# Fitting a minibinder to beta-barrel assembly-enhancing protease

A methionine juts from a helix of the target, beta-barrel assembly-enhancing protease from Eubacteriales, offering a binder a flexible, oily side chain. Nonpolar neighbours extend this patch, and farther along the surface turns to glutamates, a tyrosine and a histidine.

Target sequence: MANIFETSIDLLIGMDAIRAEETRYNIHKTANDFLHNGDYQSAEKTYRDALLIYPNKPGMILGLASVLALNDKSEEAIELMEKGLPLSINEKQKSTIRATLCFLYLKCGKIEKAKKLASELPHKRESREVIQPLIVKGIDISEININIKHIVLGI

The starting minibinder, 87 residues long: SRRSRFDFDDDDDDDDDDDEGFSPSERRIRREARRMLRRRVRHYKELSHESPFLRLAFEPDPEVIAVAQILYGDDVSWDDLLRAWGR

Predicted structure:
Amino acid sequence: MANIFETSIDLLIGMDAIRAEETRYNIHKTANDFLHNGDYQSAEKTYRDALLIYPNKPGMILGLASVLALNDKSEEAIELMEKGLPLSINEKQKSTIRATLCFLYLKCGKIEKAKKLASELPHKRESREVIQPLIVKGIDISEININIKHIVLGI
Amino acid sequence: SRRSRFDFDDDDDDDDDDDEGFSPSERRIRREARRMLRRRVRHYKELSHESPFLRLAFEPDPEVIAVAQILYGDDVSWDDLLRAWGR
């Protein structure tokens, strides 16, 4: 008896969560299509409009931050990723945010922040093995932008 | 096996033995939940293929994982669903 109500309530709550995620899927899909076409302004607007509806949803915050990072708005991208990091409960999201932050810190001349954060990254190819050589060999904006594109767009 | 319990077809569940003991209205809700969950897994795969970052931005909320666990067992993970339906 008691378990029937709890199971049905949790199922209905989860179904509503899936419906809400479907709406957010469409936002992500629309913004991603703009990014792959090189229309960074429309991708940015898509996520800014989404944040009016979902102001504290980590996926929307990170979506906007990734667009800004690709469009050379690095200072605002940093602010959003720093905001999104404590809201993330997924360790994979945290690791990706930290790796991207390292690249953004380097790009903005925040070398000591980049070094400190890089020393805390796990042994992942895209985080540690890519970032540390850039710090040692010297900062190259072109290489940083290539790595940001790989993280965000998978190219 | 776990994979066999994930193999429901949305359109052919009229004689669904895994929902034995549920009322007709509960069976309809569970069928809808299974369809919604499969669609959610497909959308995740689509975004994940297009962008590794969006995969992480579109990780399921805990309430969505709870749906899978209610339907298929407390030990079910998101990775289990991806292996079963993520094509």

All structures and binding outcomes here are computed estimates, untested by experiment. Each design makes one or more swaps in the running best, which at first is the starting binder.

## 1. L to Y at position 47

Binder L47, in helix 2, rests against target Y25, H28 and K29. The tyrosine variant is predicted to bind the target worse. The new ring touches target H28 and N32 and hydrogen-bonds to the H28 backbone, but binder E50 loses its salt bridge and F53 its backbone hydrogen bond. The larger side chain probably unsettles its neighbours.

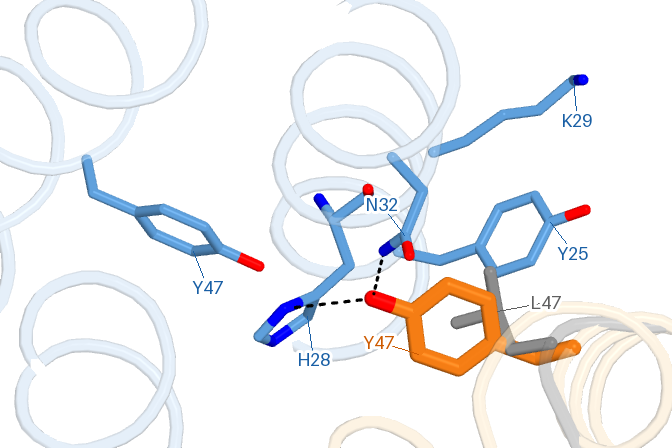
L to Y at binder position 47, with the old side chain gray, the new one orange, and target Y25, H28, K29, N32 and Y47 blue. Throughout, dashed lines are the polar contacts of just the one model drawn; only those that persist from model to model count as bonds in the text.

## 2. H to R at position 49, F to N at 58, D to E at 61

Binder H49 has no stable partner, while F58 in helix 3 lies against target E21, Y25 and H28. The binder's loop residue D61 pairs with target R24 and K57, and its backbone hydrogen-bonds to the like-charged E21. With these swaps, predicted binding appears enhanced, and all three enter the running best.

Neither R49 nor N58 holds a steady contact. Binder E61 keeps target E21 and K57, and binder R40 and H43 gain contacts with target E22. Removing the ring may let helix 2 settle closer, but no single swap can be credited.

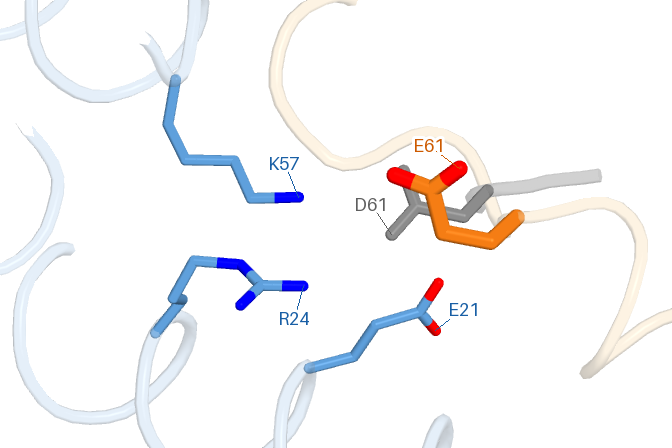
D to E at position 61, with target E21, R24 and K57.

## 3. V to R at position 64

Binder V64, in helix 4, nestles against target A17, I18 and E21. Relative to the running best, arginine is predicted to be highly detrimental to binding. It forms a salt bridge with E21 but leaves A17 and I18, and the binder shifts. An ion pair seems a poor trade for a compact nonpolar fit.

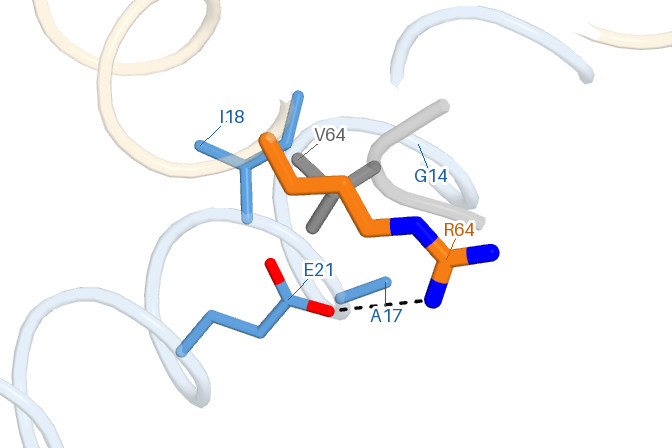
V to R at position 64, with target G14, A17, I18 and E21.

## 4. E to V at position 50, P to K at 60, E to Y at 63

Binder E50 makes polar bonds to target K29, N32 and H36, near the like-charged D33. Binder P60 grazes target E21, and E63 touches target I13. I read the prediction as a loss for binding. V50 only rests on target N32, K60 finds no partner, and Y63 covers target G14 and A17. The lost polar bonds may contribute, as may binder F53 parting from target I151.

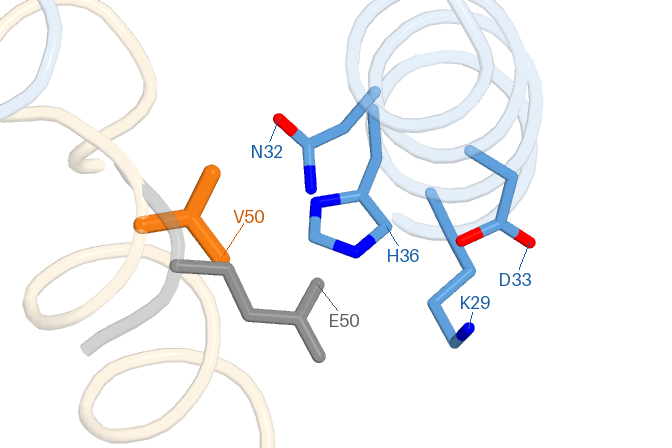
E to V at position 50, with target K29, N32, D33 and H36.

## 5. A to Y at position 33, L to A at 54, V to T at 67

Binder A33 touches target L11 and M15, L54 leans on target H28, and V67 covers target L11, G14 and I18. This variant is computed to bind worse. Y33 reaches target G14, M15 and I18, but A54 lets go of H28 and T67 of I18. Reduced nonpolar contact at 54 and 67 is one plausible cause.

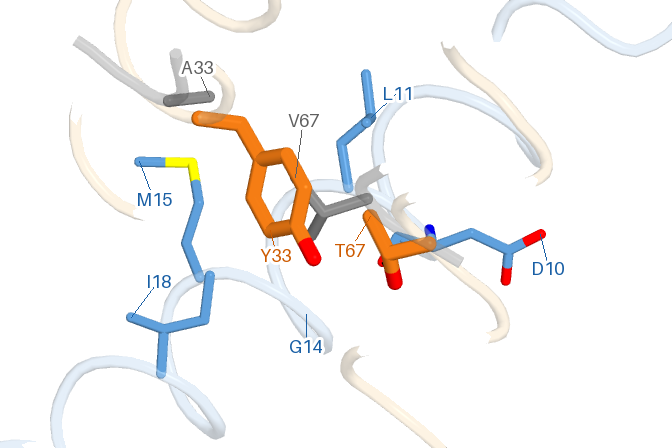
V to T at position 67 and A to Y at 33, with target L11, G14, M15 and I18.

## 6. E to N at position 46

Binder E46, in helix 2, hydrogen-bonds to target Y25. With asparagine present, modelled binding appears unaffected, and the running best stands. The shorter side chain hardly reaches Y25, suggesting that this bond is worth little.

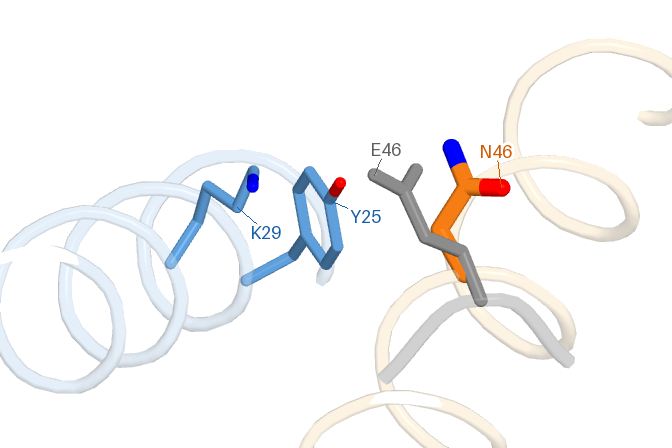
E to N at position 46, with target Y25 and K29.

## 7. F to D at position 53

Binder F53, in helix 3, sits among target L62, S66, M81, T96 and I151, sharing a backbone hydrogen bond with I151. Aspartate is predicted to be neutral for binding and is not kept. D53 instead touches target L70, bonds through its backbone to S66 and forms a salt bridge with K149. These new partners may offset what looks like a costly loss of packing.

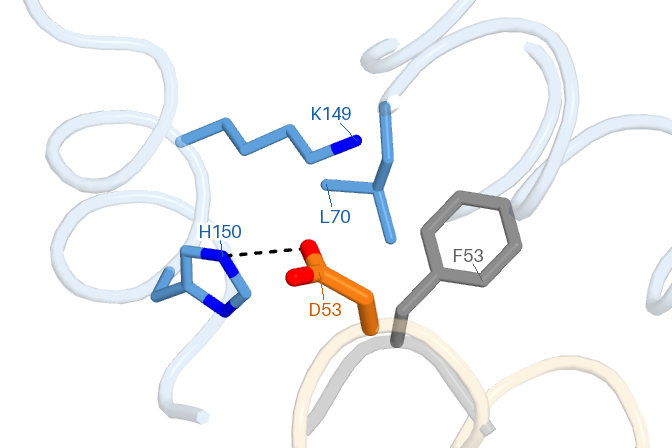
F to D at position 53, with the old binder laid onto the new pose beside target L70, K149 and H150.

## 8. E to L at position 26, H to R at 43, V to F at 64

Binder E26 hydrogen-bonds to target S8, H43 engages target E22 and Y25, and V64 meets target A17, I18 and E21. As I see it, these swaps are a predicted loss for binding. L26 only brushes S8, R43 pairs with E22, and F64 retains just I18. Binder L37 and R40 both lose I18, so the bulky ring may be crowding that patch.

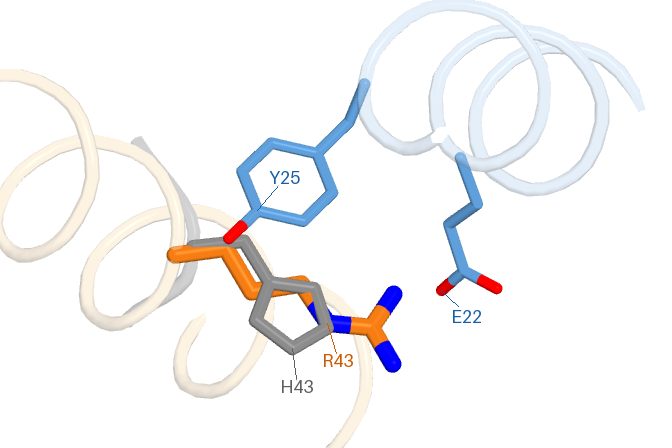
H to R at position 43, with target E22 and Y25.

## 9. A to V at position 33

Binder A33, in helix 2, faces target L11 and M15. The valine variant is expected to bind about as well, so alanine stays. V33 keeps M15 while binder I29 and E32 lose it, and binder L71 picks up L11. The extra bulk seems merely to redistribute contacts.

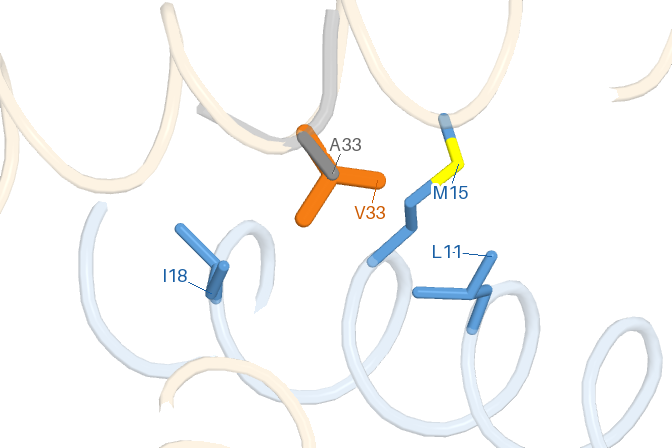
A to V at position 33, with target L11, M15 and I18.

## 10. L to D at position 54

Binder L54, in helix 3, lies against target H28. In the presence of aspartate, computed binding appears diminished. D54 gives up that contact for a hydrogen bond to target N32. Because this swap comes alone, it suggests that the site prefers nonpolar bulk, perhaps because stripping water from a carboxylate costs more than the bond repays.

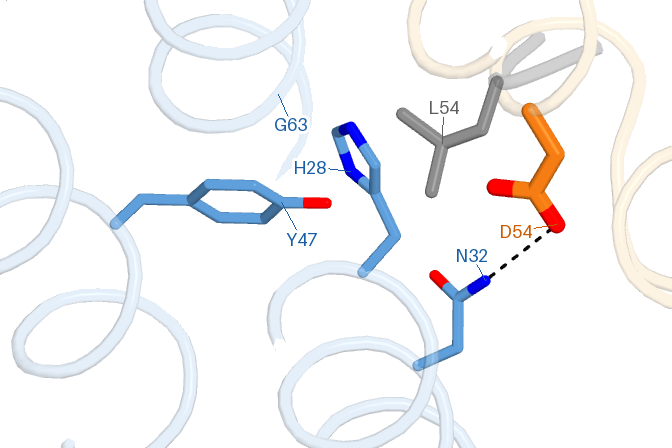
L to D at position 54, with target H28, N32, Y47 and G63.

## 11. E to D at position 46

This swap shortens binder E46, the hydrogen-bond partner of target Y25, and keeps its charge. Relative to the running best, it is expected to be neutral for binding and is set aside. Like asparagine, aspartate only skims Y25, again implying that the bond is dispensable.

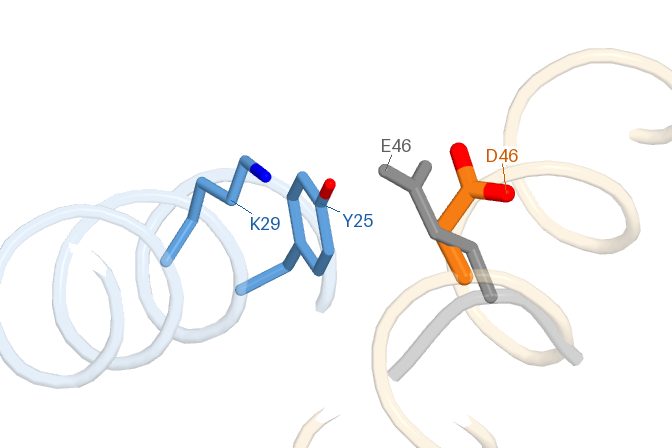
E to D at position 46, with target Y25 and K29.

## 12. P to M at position 60, V to D at 64, V to T at 67

Binder P60 lightly touches target E21, while V64 and V67 together cover target L11, G14, A17, I18 and E21. I take the prediction as a large loss for binding. The model cannot place this binder reliably, so its contacts are unknown. Since arginine at 64 also fares badly, charge there is a reasonable suspect.

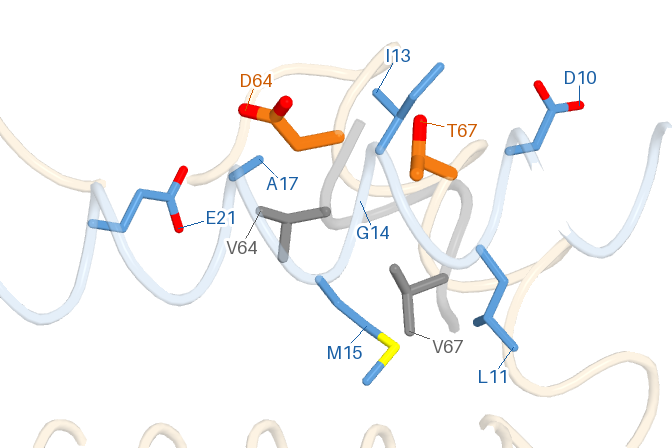
V to D at position 64 and V to T at 67, laid onto the earlier design's pose beside target L11, G14, A17 and E21.

## 13. I to V at position 70

Binder I70, in helix 4, contacts target D10 and L11. The valine variant is predicted to bind about as well and is not adopted. V70 loses D10 but keeps L11, which binder L71 now also touches. Covering the leucine may be all that is needed here.

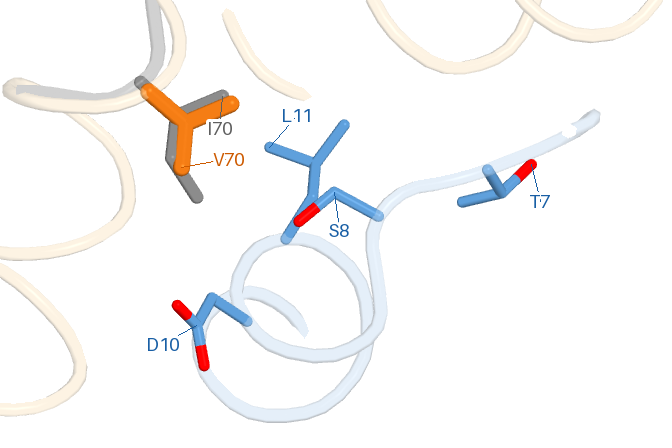
I to V at position 70, with target T7, S8, D10 and L11.

## 14. E to W at position 26, A to P at 33, L to E at 54

Binder E26 bonds to target S8, A33 meets target L11 and M15, and L54 rests on target H28. With these swaps, modelled binding appears diminished. W26 has no lasting contact, P33 keeps alanine's partners, and E54 hydrogen-bonds to target H28 and Y47. Polar bonds again seem not to replace leucine at 54, though proline may also strain helix 2.

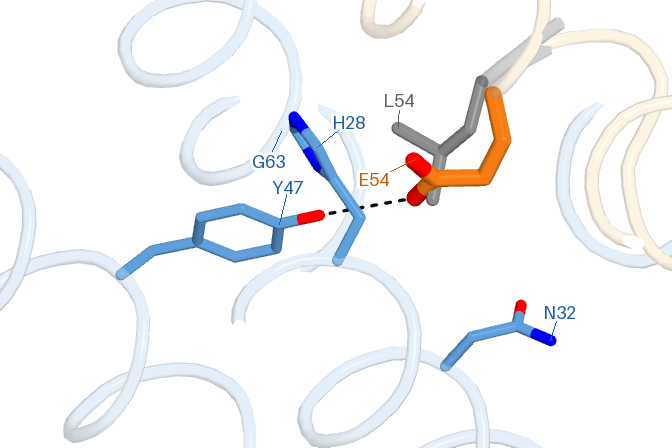
L to E at position 54, with target H28, N32, Y47 and G63.

## 15. E to Y at position 32, R to Y at 40, L to P at 54

Binder E32 touches target M15, and L54 touches target H28. Binder R40 lies along target I18, E21 and E22, with a salt bridge to E21. The combination is predicted to be strongly detrimental to binding. Y32 keeps M15, Y40 reaches target Y25 but trades the salt bridge for a hydrogen bond, and P54 loses H28. The missing charge, the missing leucine or a proline in helix 3 could each contribute.

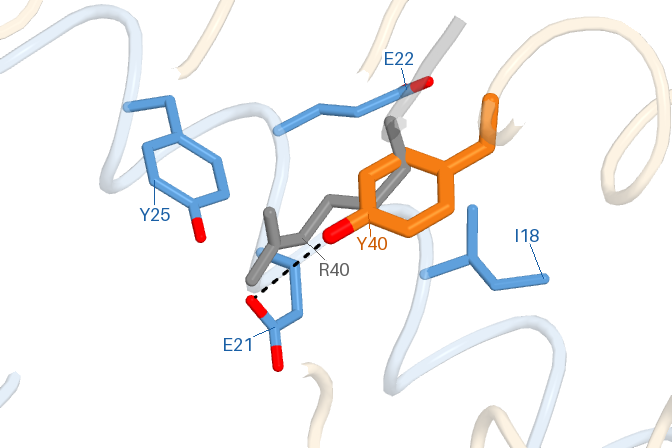
R to Y at position 40, with target I18, E21, E22 and Y25.

## 16. M to I at position 36, E to L at 46, L to Q at 54

Binder M36 spans target M15, I18 and R19, while E46 and L54 meet target Y25 and H28 respectively. To my eye, the computed result is a heavy loss for binding. No trustworthy arrangement of the complex emerges, so contacts cannot explain it. Losing L54 probably hurts, and branched isoleucine may fit less easily than flexible methionine.

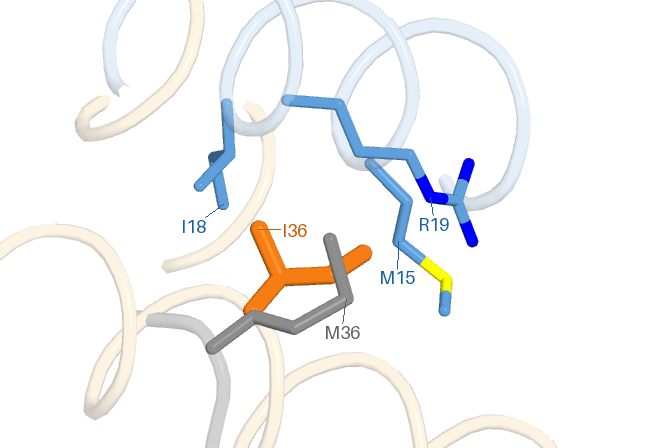
M to I at position 36, laid onto the earlier design's pose beside target M15, I18 and R19.

## 17. L to A at position 56

Binder L56, in helix 3, presses on target K92 and Q93, and its backbone hydrogen-bonds to Q93. The alanine variant is predicted to bind better and becomes the running best. A56 keeps the backbone bond and now touches target T96. Binder S51 gains target L153, and P52 gains target H150 and I151, although binder E50 loses its salt bridge. The smaller side chain plausibly lets this segment seat more closely.

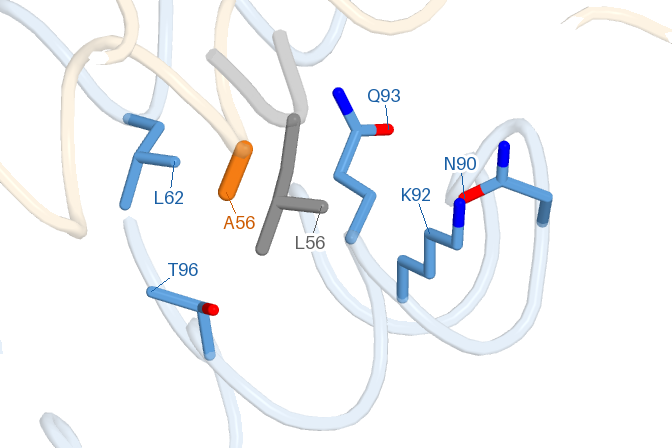
L to A at position 56, with target L62, N90, K92, Q93 and T96.

## 18. A to G at position 33, L to D at 37, N to D at 58

Binder A33 touches target M15, L37 rests on target I18, and N58 just brushes target Y25 and H28. With these swaps, predicted binding appears greatly diminished, and the binder's placement is too uncertain to read contacts from. Glycine may loosen helix 2, and aspartate at 37 would face a nonpolar side chain, but the effects of the swaps cannot be separated.

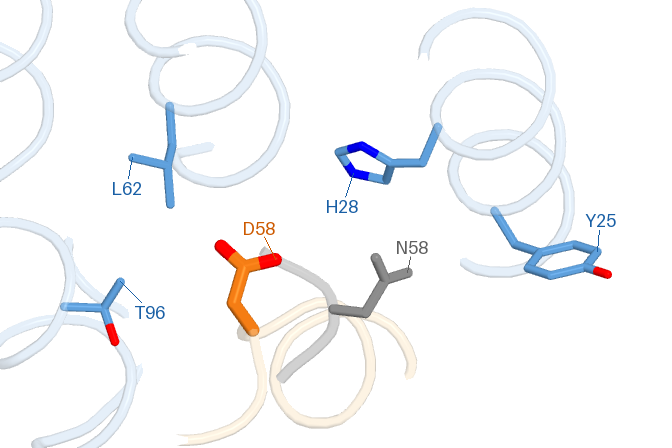
N to D at position 58, laid onto the earlier design's pose beside target Y25, H28, L62 and T96.

## What this target wants from a binder

The overall best is design 17, which carries H to R at position 49, L to A at 56, F to N at 58 and D to E at 61. It is predicted to bind far better than the start, with a confidently modelled interface.

Final sequence: SRRSRFDFDDDDDDDDDDDEGFSPSERRIRREARRMLRRRVRHYKELSRESPFLRAANEPEPEVIAVAQILYGDDVSWDDLLRAWGR

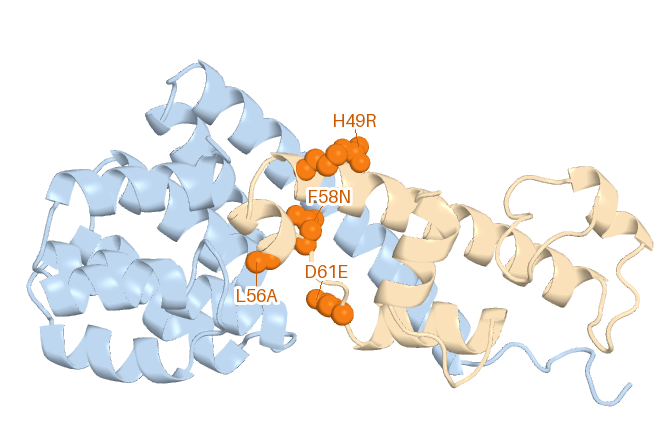
The final complex, with the target pale blue, the binder pale orange and the side chains that differ from the start as orange spheres.

The predictions favor nonpolar cover for the target's L11, G14, M15, A17 and I18, supplied by binder I29, A33, M36, L37, V64, V67 and I70. The evidence is clearest for a compact valine at 64, whereas 36, 37 and 67 change only alongside other swaps. Positions 33 and 70 tolerate valine.

Beside this patch, the favored design meets target E21 and E22 with binder R39, R40 and H43, though no single swap tests these basic and hydrogen-bonding side chains. Near target Y25, H28 and N32, the predictions prefer leucines at binder 47 and 54, and near target Q93 and T96 they prefer a small alanine at 56. Binder R49, N58 and E61 are favored as a set. Position 46 can do without its hydrogen bond, and 53 accepts either phenylalanine or aspartate with different partners.

The predictions argue against charge or probably bulk at binder 64, tyrosine at 47, and a polar replacement for leucine at 54. At these positions, a new hydrogen bond or salt bridge is not expected to repay the packing it displaces.